# Fitting a minibinder to a GlcG-related protein

How can one small protein satisfy a surface that is part oily and part charged? The target, a GlcG-related protein from Pseudomonadota annotated for adenosylcobalamin biosynthesis, presents nonpolar Phe92, Leu99, Phe102 and Leu108 alongside charged Arg61, Asp62, Glu93 and Asp104. A partner must cover the first group while replacing any hydrogen bonds to water that it takes from the second.

All structures and binding outcomes here are predictions from a modelled interface, not measurements.

Target sequence: MRFMLVSILMAISMAATARAEPPPSIKIGQLTIETALQMARAALDECRKAGYQVAVTVVDRDGVTQLSERDTLAAPVASTISFEKAYTSAMFEAKGSDLAKFPDRAGLGSANAHLLFSAGSVPIKAGGYFYGAIGVSGTPSGALDEQCAQAGLNAVSDALEMQ

Starting binder, 75 residues: HIPRFTLNFAGFSLPGDTPEEMAEAIVEAFKKFETPRLIAEPVLPRMKSRGFDPEDIAEVKEAIDELLDEHEANS

This is the structural model for those sequences.
């Protein structure tokens, strides 16, 4: 019993974990363009039901645009703003409404011209994957913009979860 | 010299040859802000999304918390 206890303590004290080598590749989540189109249309349609014509941008996990759509009478600047909202949501992996409350939003916005800390975007997370983000601009409020973005995500989230 | 760890996060270059050095770069980048701990929180899921080893992420997190605790104690 004394030798067995000493052997256990020595085995525990000598059990140094070697750091594993990084894998040669990783798997990432990437929306198909068909899914991105479905999401963006649902977001645009939600805003139309509220009486507004908007711009919608879907970016991937790197903040690179997969889809940009602008409703017929939506202001041209709404395309730029919806991109900046989607980009920022993707970078921080957070909703625009949460990011709009960051105390440091002004200082962070100076660090990167694409950062816009405003409501109107949601990250696309489903089934353990991060796909990117969707952003909306063109309603009177960032909250309504974000409701439209959320409706876009809701339109595809069950399909993304079931993969 | 190309650092072993590199992350570009929201316009910040966050390099290091060890998890501790990367944590130092993160804290140095954010300590000037009003809420550096809040800004640093999304860096960890971003590291995961970029394929960092979970053990390295855990070491970076521990080092960030330690450095920010020291920064707050000295502020």
């Amino acid at each position: 019993m004394r030798f067995m206890l000493v052997s256990i303590l020595m085995a525990i004290s000598m059990a140094a974990t070697a750091r594993a080598e990084p894998p040669p590749s990783i798997k990432i989540g990437q929306l198909t363009i068909e899914t991105a189109l479905q999401m963006a249309r649902a977001a645009l349609d939600e805003c139309r039901k509220a009486g507004y014509q908007v711009a919608v941008t879907v970016v991937d996990r790197d903040g690179v645009t997969q889809l940009s759509e602008r409703d017929t009478l939506a202001a041209p600047v709404a395309s730029t703003i919806s991109f900046e909202k989607a980009y920022t949501s993707a970078m921080f992996e957070a909703k625009g409404s949460d990011l709009a409350k960051f105390p440091d939003r002004a200082g962070l916005g100076s660090a990167n011209a694409h950062l816009l800390f405003s409501a109107g975007s949601v990250p696309i997370k489903a089934g353990g994957y991060f796909y990117g983000a969707i952003g909306v601009s063109g309603t009177p409020s960032g909250a309504l913009d974000e409701q439209c973005a959320q409706a876009g995500l809701n339109a595809v989230s069950d399909a993304l979860e079931m993969q | 010299h190309i650092p072993r760890f590199t992350l570009n996060f929201a316009g910040f270059s966050l390099p290091g040859d060890t998890p501790e050095e990367m944590a130092e770069a993160i804290v140095e980048a954010f300590k000037k802000f009003e809420t550096p701990r809040l800004i640093a929180e999304p860096v960890l899921p971003r590291m995961k999304s970029r394929g960092f080893d979970p053990e390295d992420i855990a070491e970076v997190k521990e080092a960030i918390d330690e450095l920010l605790d020291e920064h707050e104690a000295n502020s």

At the start, the binder's strand residues Phe9 and Phe12 rest on nonpolar target side chains, and its loop at positions 33–35 meets target Asp104. Its second helix runs from target Phe102 to Arg61, and its third pairs with target Arg19. Each mutant is made from the best design so far, the incumbent, and compared with it. Mutations always refer to the binder.

## E55R

Binder Glu55, in the third helix, grazes target Arg19. Is predicted binding lower or higher after E55R?

Result: Lower. The mutant cannot be placed reliably on the target. A positive charge beside Arg19 may be repelled.

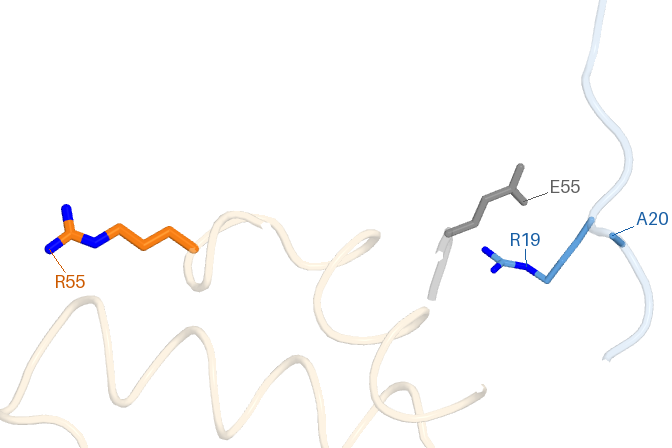
E55R overlaid on the earlier pose near target Arg19 and Ala20, with the old side chain gray, the new one orange and target residues blue. These views use one predicted model apiece and draw its polar contacts as dashes; only those that persist from model to model count as bonds in the text.

## F33M and E34M

In the binder's loop, Phe33 lies against target Asp104, Gly107 and Leu108. Binder Glu34 hydrogen-bonds to Asp104 through its backbone, despite their like charges. How do F33M and E34M alter predicted recognition?

Result: Recognition worsens, and no dependable pose emerges. Losing the flat ring may outweigh any relief of repulsion, but the mutations are not tested separately.

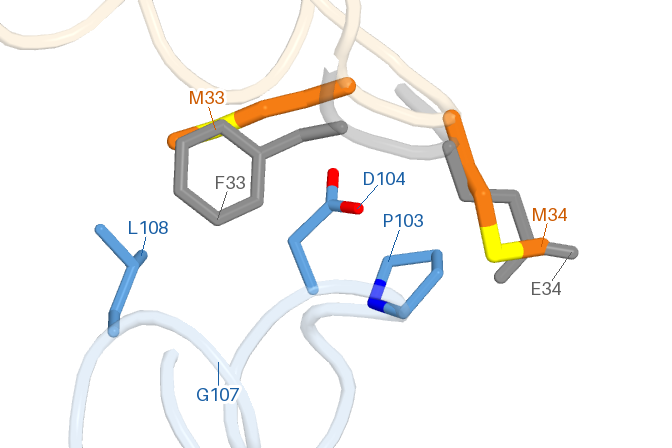
F33M and E34M with target Pro103, Asp104, Gly107 and Leu108.

## F9Y and L38F

Binder Phe9, on the first strand, contacts target Phe92, while binder Leu38, in the second helix, contacts target Phe102. Does the F9Y/L38F mutant gain or lose predicted affinity?

Result: It loses affinity, and its position is uncertain. Either a hydroxyl in nonpolar surroundings or a bulky ring at 38 could be responsible.

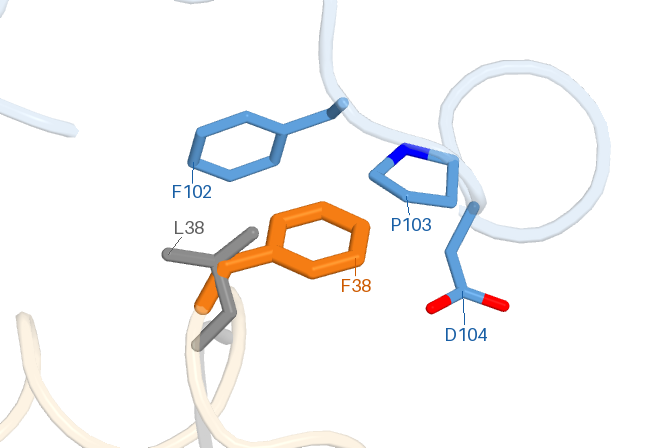
L38F overlaid on the earlier pose near target Phe102, Pro103 and Asp104.

## P45I and R50N

In the binder's second helix, Pro45 only brushes target Glu93. Binder Arg50 forms a salt bridge with target Asp62 but sits near the like-charged target Arg61. Do P45I and R50N enhance predicted binding?

Result: Yes, and this mutant becomes the incumbent. Binder Ile45 settles against Glu93 and binder Asn50 hydrogen-bonds to Arg61, although the Asp62 bridge goes and binder Ala10 leaves target Phe92. Less repulsion, closer packing and removal of a helical proline are all plausible contributors.

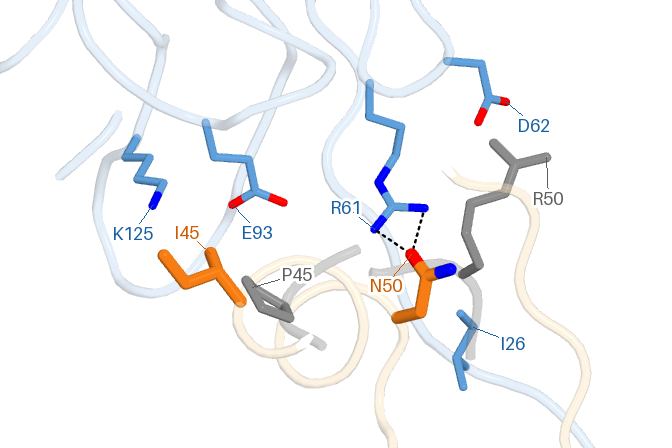
P45I and R50N with target Ile26, Arg61, Asp62, Glu93 and Lys125.

## R4E and F9L

Binder Arg4, in a loop, lies along target Arg19 and hydrogen-bonds to the backbone of target Ala20. Binder Phe9 touches target Phe92. Are R4E and F9L likely to harm binding?

Result: Yes, the predicted loss is large, with no trustworthy pose. Glutamate cannot donate arginine's hydrogen bond, and leucine gives up the aromatic ring, so either may contribute.

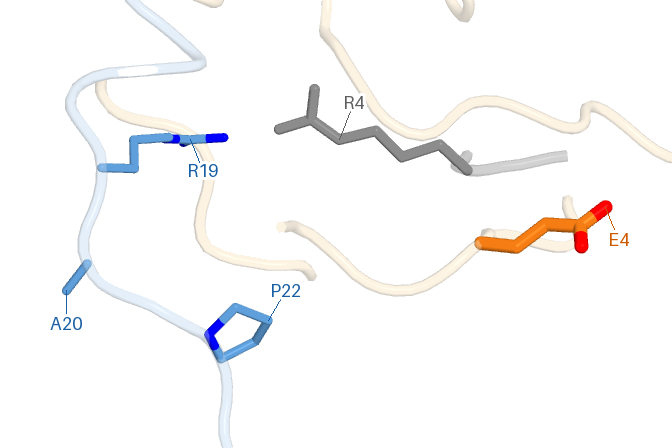
R4E with target Arg19, Ala20 and Pro22.

## R4M and F9L

The same binder residues change: Arg4, beside target Arg19 and Ala20, and Phe9, beside target Phe92. Claim: the R4M/F9L mutant and the incumbent are predicted to bind about equally. True or false?

Result: False; the mutant is predicted to bind worse. Binder Met4 touches target Pro22, and binder Leu9 meets target Met91 and Phe92. Binder Ala10 loses a backbone hydrogen bond to target Asn112, and contacts with target Phe102 and Pro103 thin out. With Leu9 present, methionine at 4 costs less than glutamate, perhaps because it keeps some nonpolar contact.

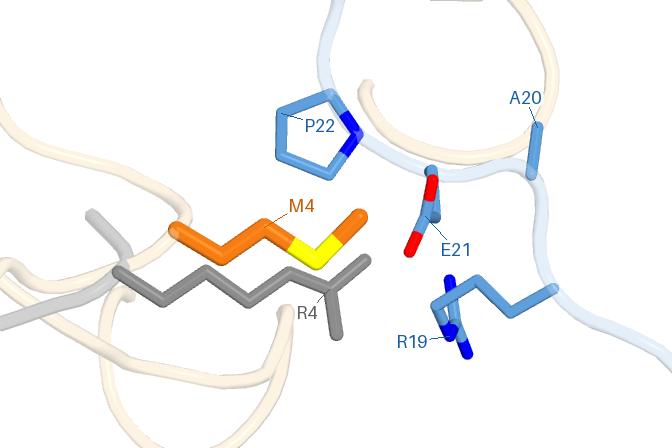
R4M with target Arg19, Ala20, Glu21 and Pro22.

## F33Y

Binder Phe33 covers target Asp104, Gly107 and Leu108. Is predicted binding lower or higher after F33Y?

Result: Neither; it is essentially the same, and the incumbent stays. Tyrosine keeps the same partners, suggesting that the ring does the work and the hydroxyl is merely tolerated.

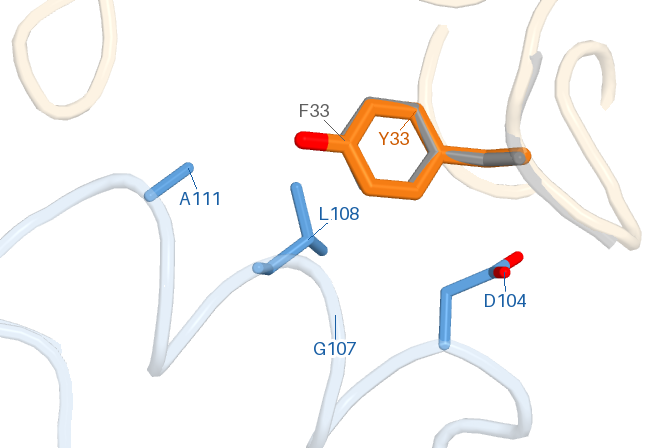
F33Y with target Asp104, Gly107, Leu108 and Ala111.

## A29E and L38M

Binder Ala29, in the first helix, has no lasting contact with the target. Binder Leu38 rests against target Phe102 and Pro103. How do A29E and L38M alter predicted recognition?

Result: Recognition improves, and both mutations are carried forward. Binder Glu29 stays clear of the target, Met38 keeps leucine's partners, and binder Phe12 picks up target Ala111. Flexible methionine may fit more comfortably, but the contacts do not establish which mutation helps.

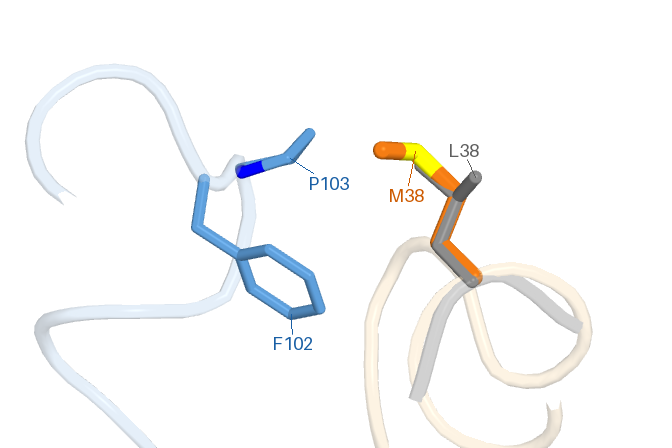
L38M with target Phe102 and Pro103.

## P42F

Binder Pro42, in the second helix, touches target Phe92. Does the P42F mutant gain or lose predicted affinity?

Result: It gains affinity and becomes the incumbent. Binder Phe42 reaches target Leu99 and Phe102 as well as Phe92. Further along the binder's helix, Arg46 gains a salt bridge with target Glu93, and Ser49 gains contact with target Phe130. The ring probably fills nonpolar space that proline leaves open, and restoring a backbone NH may also steady the helix.

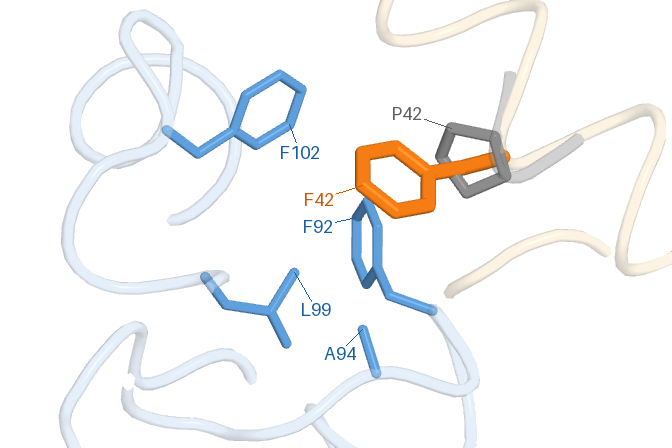
P42F with target Phe92, Ala94, Leu99 and Phe102.

## R46H and D53N

Binder Arg46 forms salt bridges with target Asp62 and Glu93 and hydrogen-bonds to the backbones of target Arg61 and Ala90. Binder Asp53, in a loop, has no regular partner on the target. Do R46H and D53N enhance predicted binding?

Result: No, they reduce it. Binder His46 only skims Glu93, and Asn53 finds no partner. Binder Asn50 loses its bond to Arg61, while binder Ala10 regains target Phe92. Histidine, shorter and mostly neutral, is the likelier cause, though it is not isolated here.

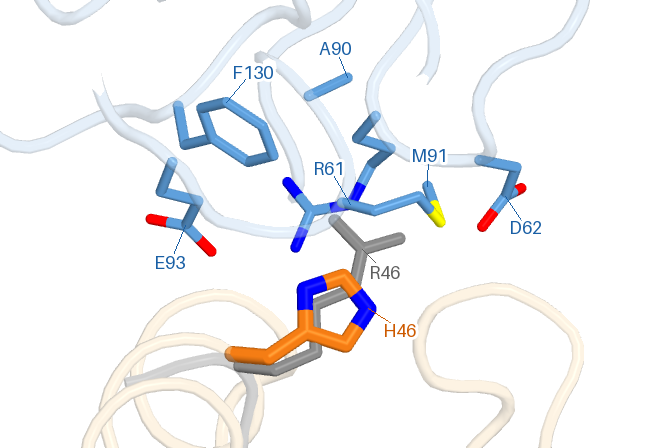
R46H with target Arg61, Asp62, Ala90, Met91, Glu93 and Phe130.

## F12L and S49Y

Binder Phe12, on the second strand, contacts target Leu108 and Ala111. Binder Ser49 hydrogen-bonds to target Glu93 and, through its backbone, to target Arg61, while touching target Phe130. Are F12L and S49Y likely to harm binding?

Result: Yes, severely in the prediction, which settles on no convincing pose. Tyrosine may be too large for serine's niche, and leucine may cover less surface than phenylalanine.

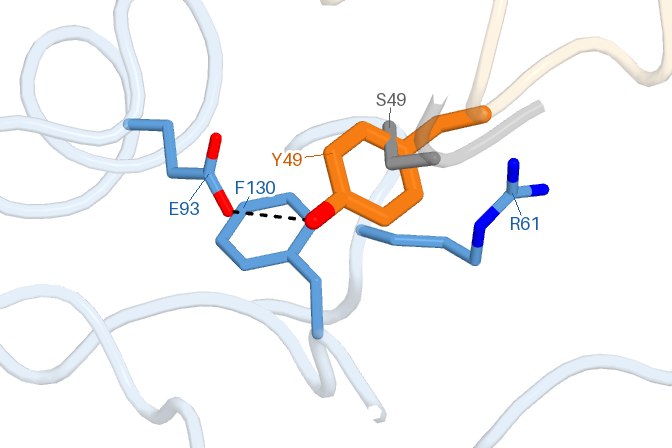
S49Y with target Arg61, Glu93 and Phe130.

## F42I

Binder Phe42 spans target Phe92, Leu99 and Phe102. Claim: the F42I mutant and the incumbent are predicted to bind about equally. True or false?

Result: False; the mutant is predicted to bind worse. Isoleucine keeps Phe92 and Phe102 but misses Leu99, while binder Arg46 adds contact with target Met91. Both proline and isoleucine fall short of Leu99 and fare worse than phenylalanine, suggesting that reach matters here.

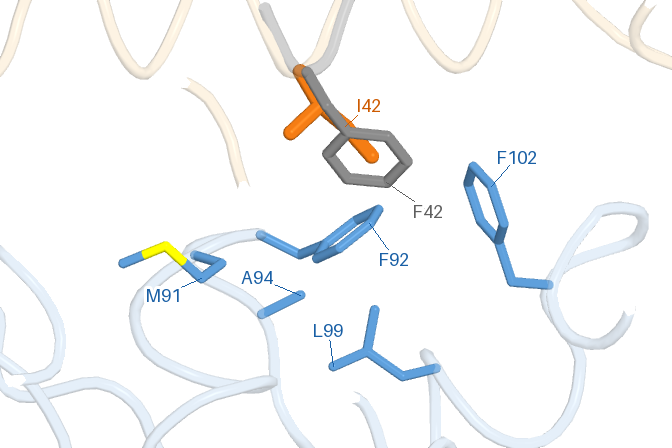
F42I with target Met91, Phe92, Ala94, Leu99 and Phe102.

## R46W

Binder Arg46 links target Asp62 and Glu93 with the backbones of target Arg61 and Ala90. Is predicted binding lower or higher after R46W?

Result: Much lower, with no reliable placement. A rigid, neutral indole presumably cannot serve this cluster of acids and backbone oxygens.

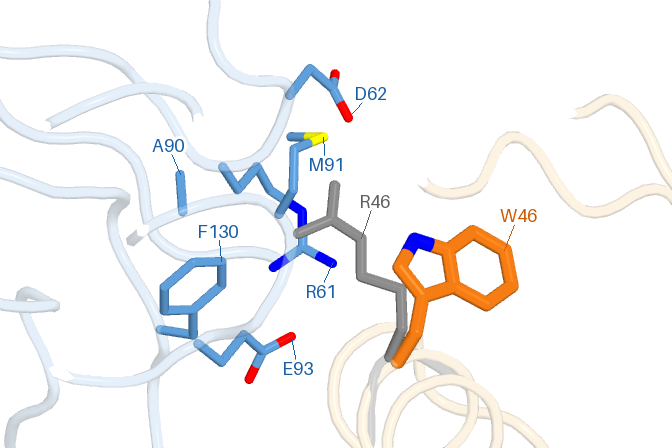
R46W overlaid on the earlier pose near target Arg61, Asp62, Ala90, Met91, Glu93 and Phe130.

## T35Y and D53F

Binder Thr35, in the loop, touches target Pro103 and hydrogen-bonds to target Asp104 through both backbone and side chain. Binder Asp53 makes no consistent target contact. How do T35Y and D53F alter predicted recognition?

Result: Recognition worsens sharply, and the pose is unresolved. Tyrosine probably carries its hydroxyl too far out to replace threonine's, although an effect of binder Phe53 cannot be excluded.

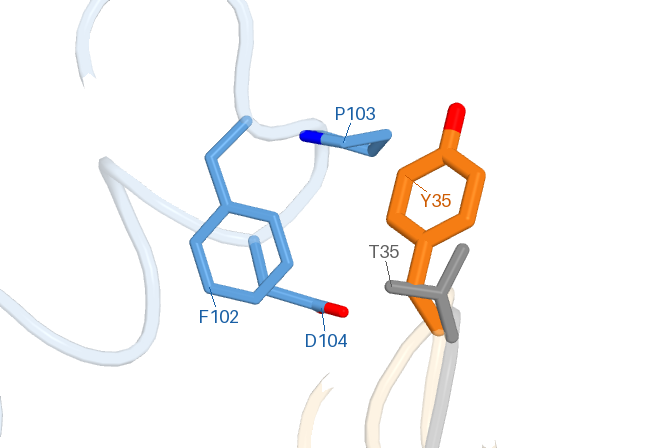
T35Y overlaid on the earlier pose near target Phe102, Pro103 and Asp104.

## R46M

Binder Arg46 pairs with target Asp62 and Glu93 and bonds to nearby target backbone. Does the R46M mutant gain or lose predicted affinity?

Result: It loses a great deal, and no secure pose is found. Methionine is slender and flexible, so bulk alone is unlikely to explain the losses at 46. Like histidine and tryptophan, it lacks arginine's positively charged, hydrogen-bonding guanidinium group.

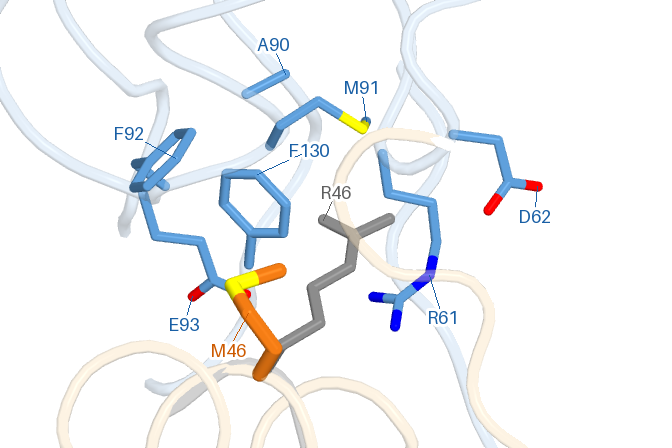
R46M overlaid on the earlier pose near target Arg61, Asp62, Ala90, Met91, Phe92, Glu93 and Phe130.

## F30I and S49G

Binder Phe30, in the first helix, lightly touches target Leu108. Binder Ser49 meets target Arg61, Glu93 and Phe130. Do F30I and S49G enhance predicted binding?

Result: No, they greatly reduce it. Binder Ile30 is out of steady reach of the target, and Gly49 keeps only the backbone bond to Arg61. Binder Ala10 shifts from target Met91 to Phe92, and binder Phe12 loses target Ala111. The missing serine hydroxyl, a looser helix and altered packing around position 30 could all contribute.

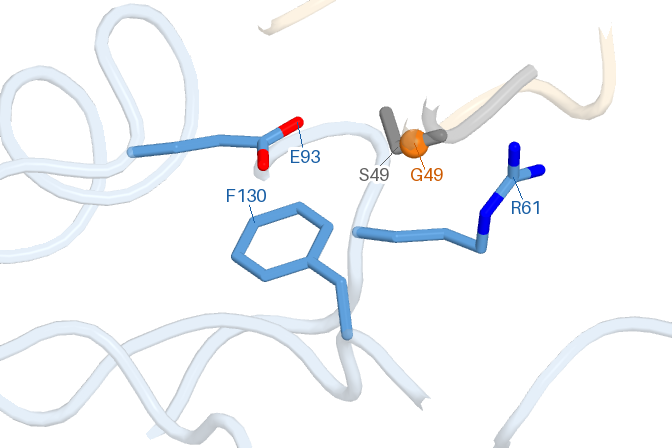
S49G with target Arg61, Glu93 and Phe130.

## F30L

Binder Phe30 sits at the fringe of target Leu108. Is F30L likely to harm binding?

Result: Yes, predicted binding falls. Leucine makes no lasting target contact, and target Met91 trades its contact with binder Ala10 for one with binder Arg46. So faint an original contact hardly explains the loss; the ring may instead support the binder's own shape.

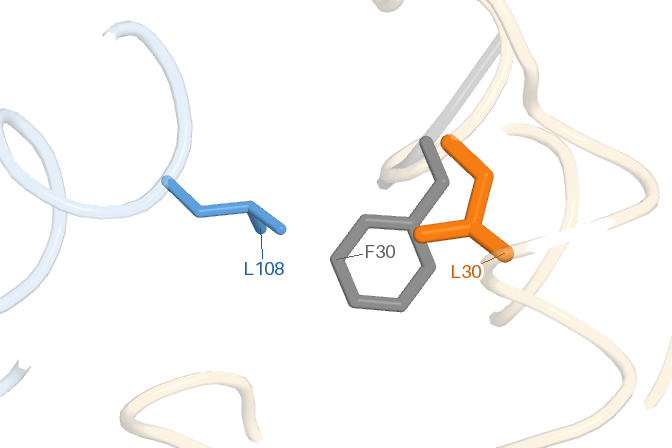
F30L with target Leu108.

## I39Y and R46Y

Binder Ile39, in the second helix, nestles against target Phe102, Asp104 and Leu108. Binder Arg46 bridges target Asp62 and Glu93. Claim: the I39Y/R46Y mutant and the incumbent are predicted to bind about equally. True or false?

Result: False; predicted binding is far worse, with no credible pose. Losing arginine could suffice, as the single mutations at 46 suggest, so this says little about tyrosine at 39.

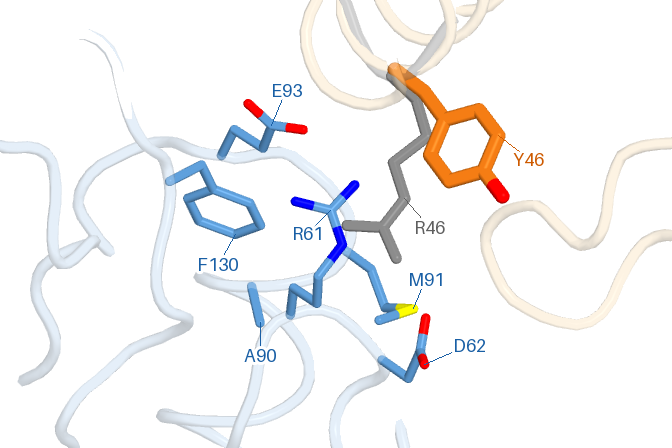
R46Y overlaid on the earlier pose near target Arg61, Asp62, Ala90, Met91, Glu93 and Phe130.

## The final design

The best design carries A29E, L38M, P42F, P45I and R50N. It is predicted to bind far better than the start, with a confidently modelled interface.

Final sequence: HIPRFTLNFAGFSLPGDTPEEMAEAIVEEFKKFETPRMIAEFVLIRMKSNGFDPEDIAEVKEAIDELLDEHEANS

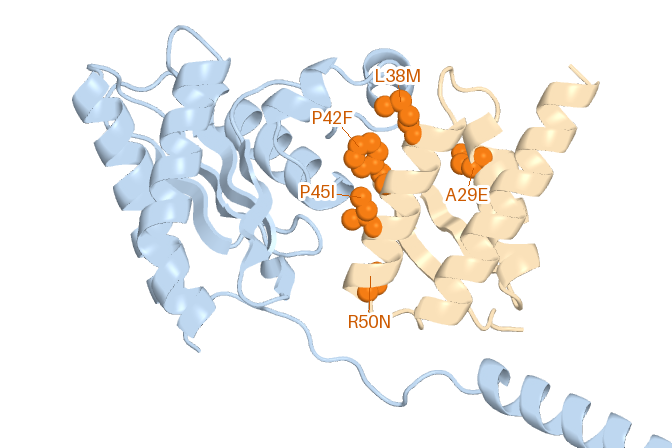
The final complex, with the target pale blue, the binder pale orange and the side chains that differ from the start as orange spheres.

## What this target wants

The predictions favor a large aromatic ring at binder position 42, spanning target Phe92, Leu99 and Phe102, and arginine at 46, serving target Asp62, Glu93 and nearby backbone oxygens. Single mutations support both, as they do phenylalanine over leucine at 30 and either phenylalanine or tyrosine at 33.

Paired mutations give less certain support to the rest. On the binder, the predictions favor nonpolar Phe9, Phe12, Met38, Ile39 and Ile45, with small hydroxyl side chains at 35 and 49 for target Asp104 and Glu93. They also favor neutral Asn50 beside target Arg61, and Arg4 for the backbone of target Ala20.

The modelled results argue against shrinking the interface rings, putting tyrosine in the small polar positions, placing a positive charge at 55 near target Arg19, and giving up the arginine at 46.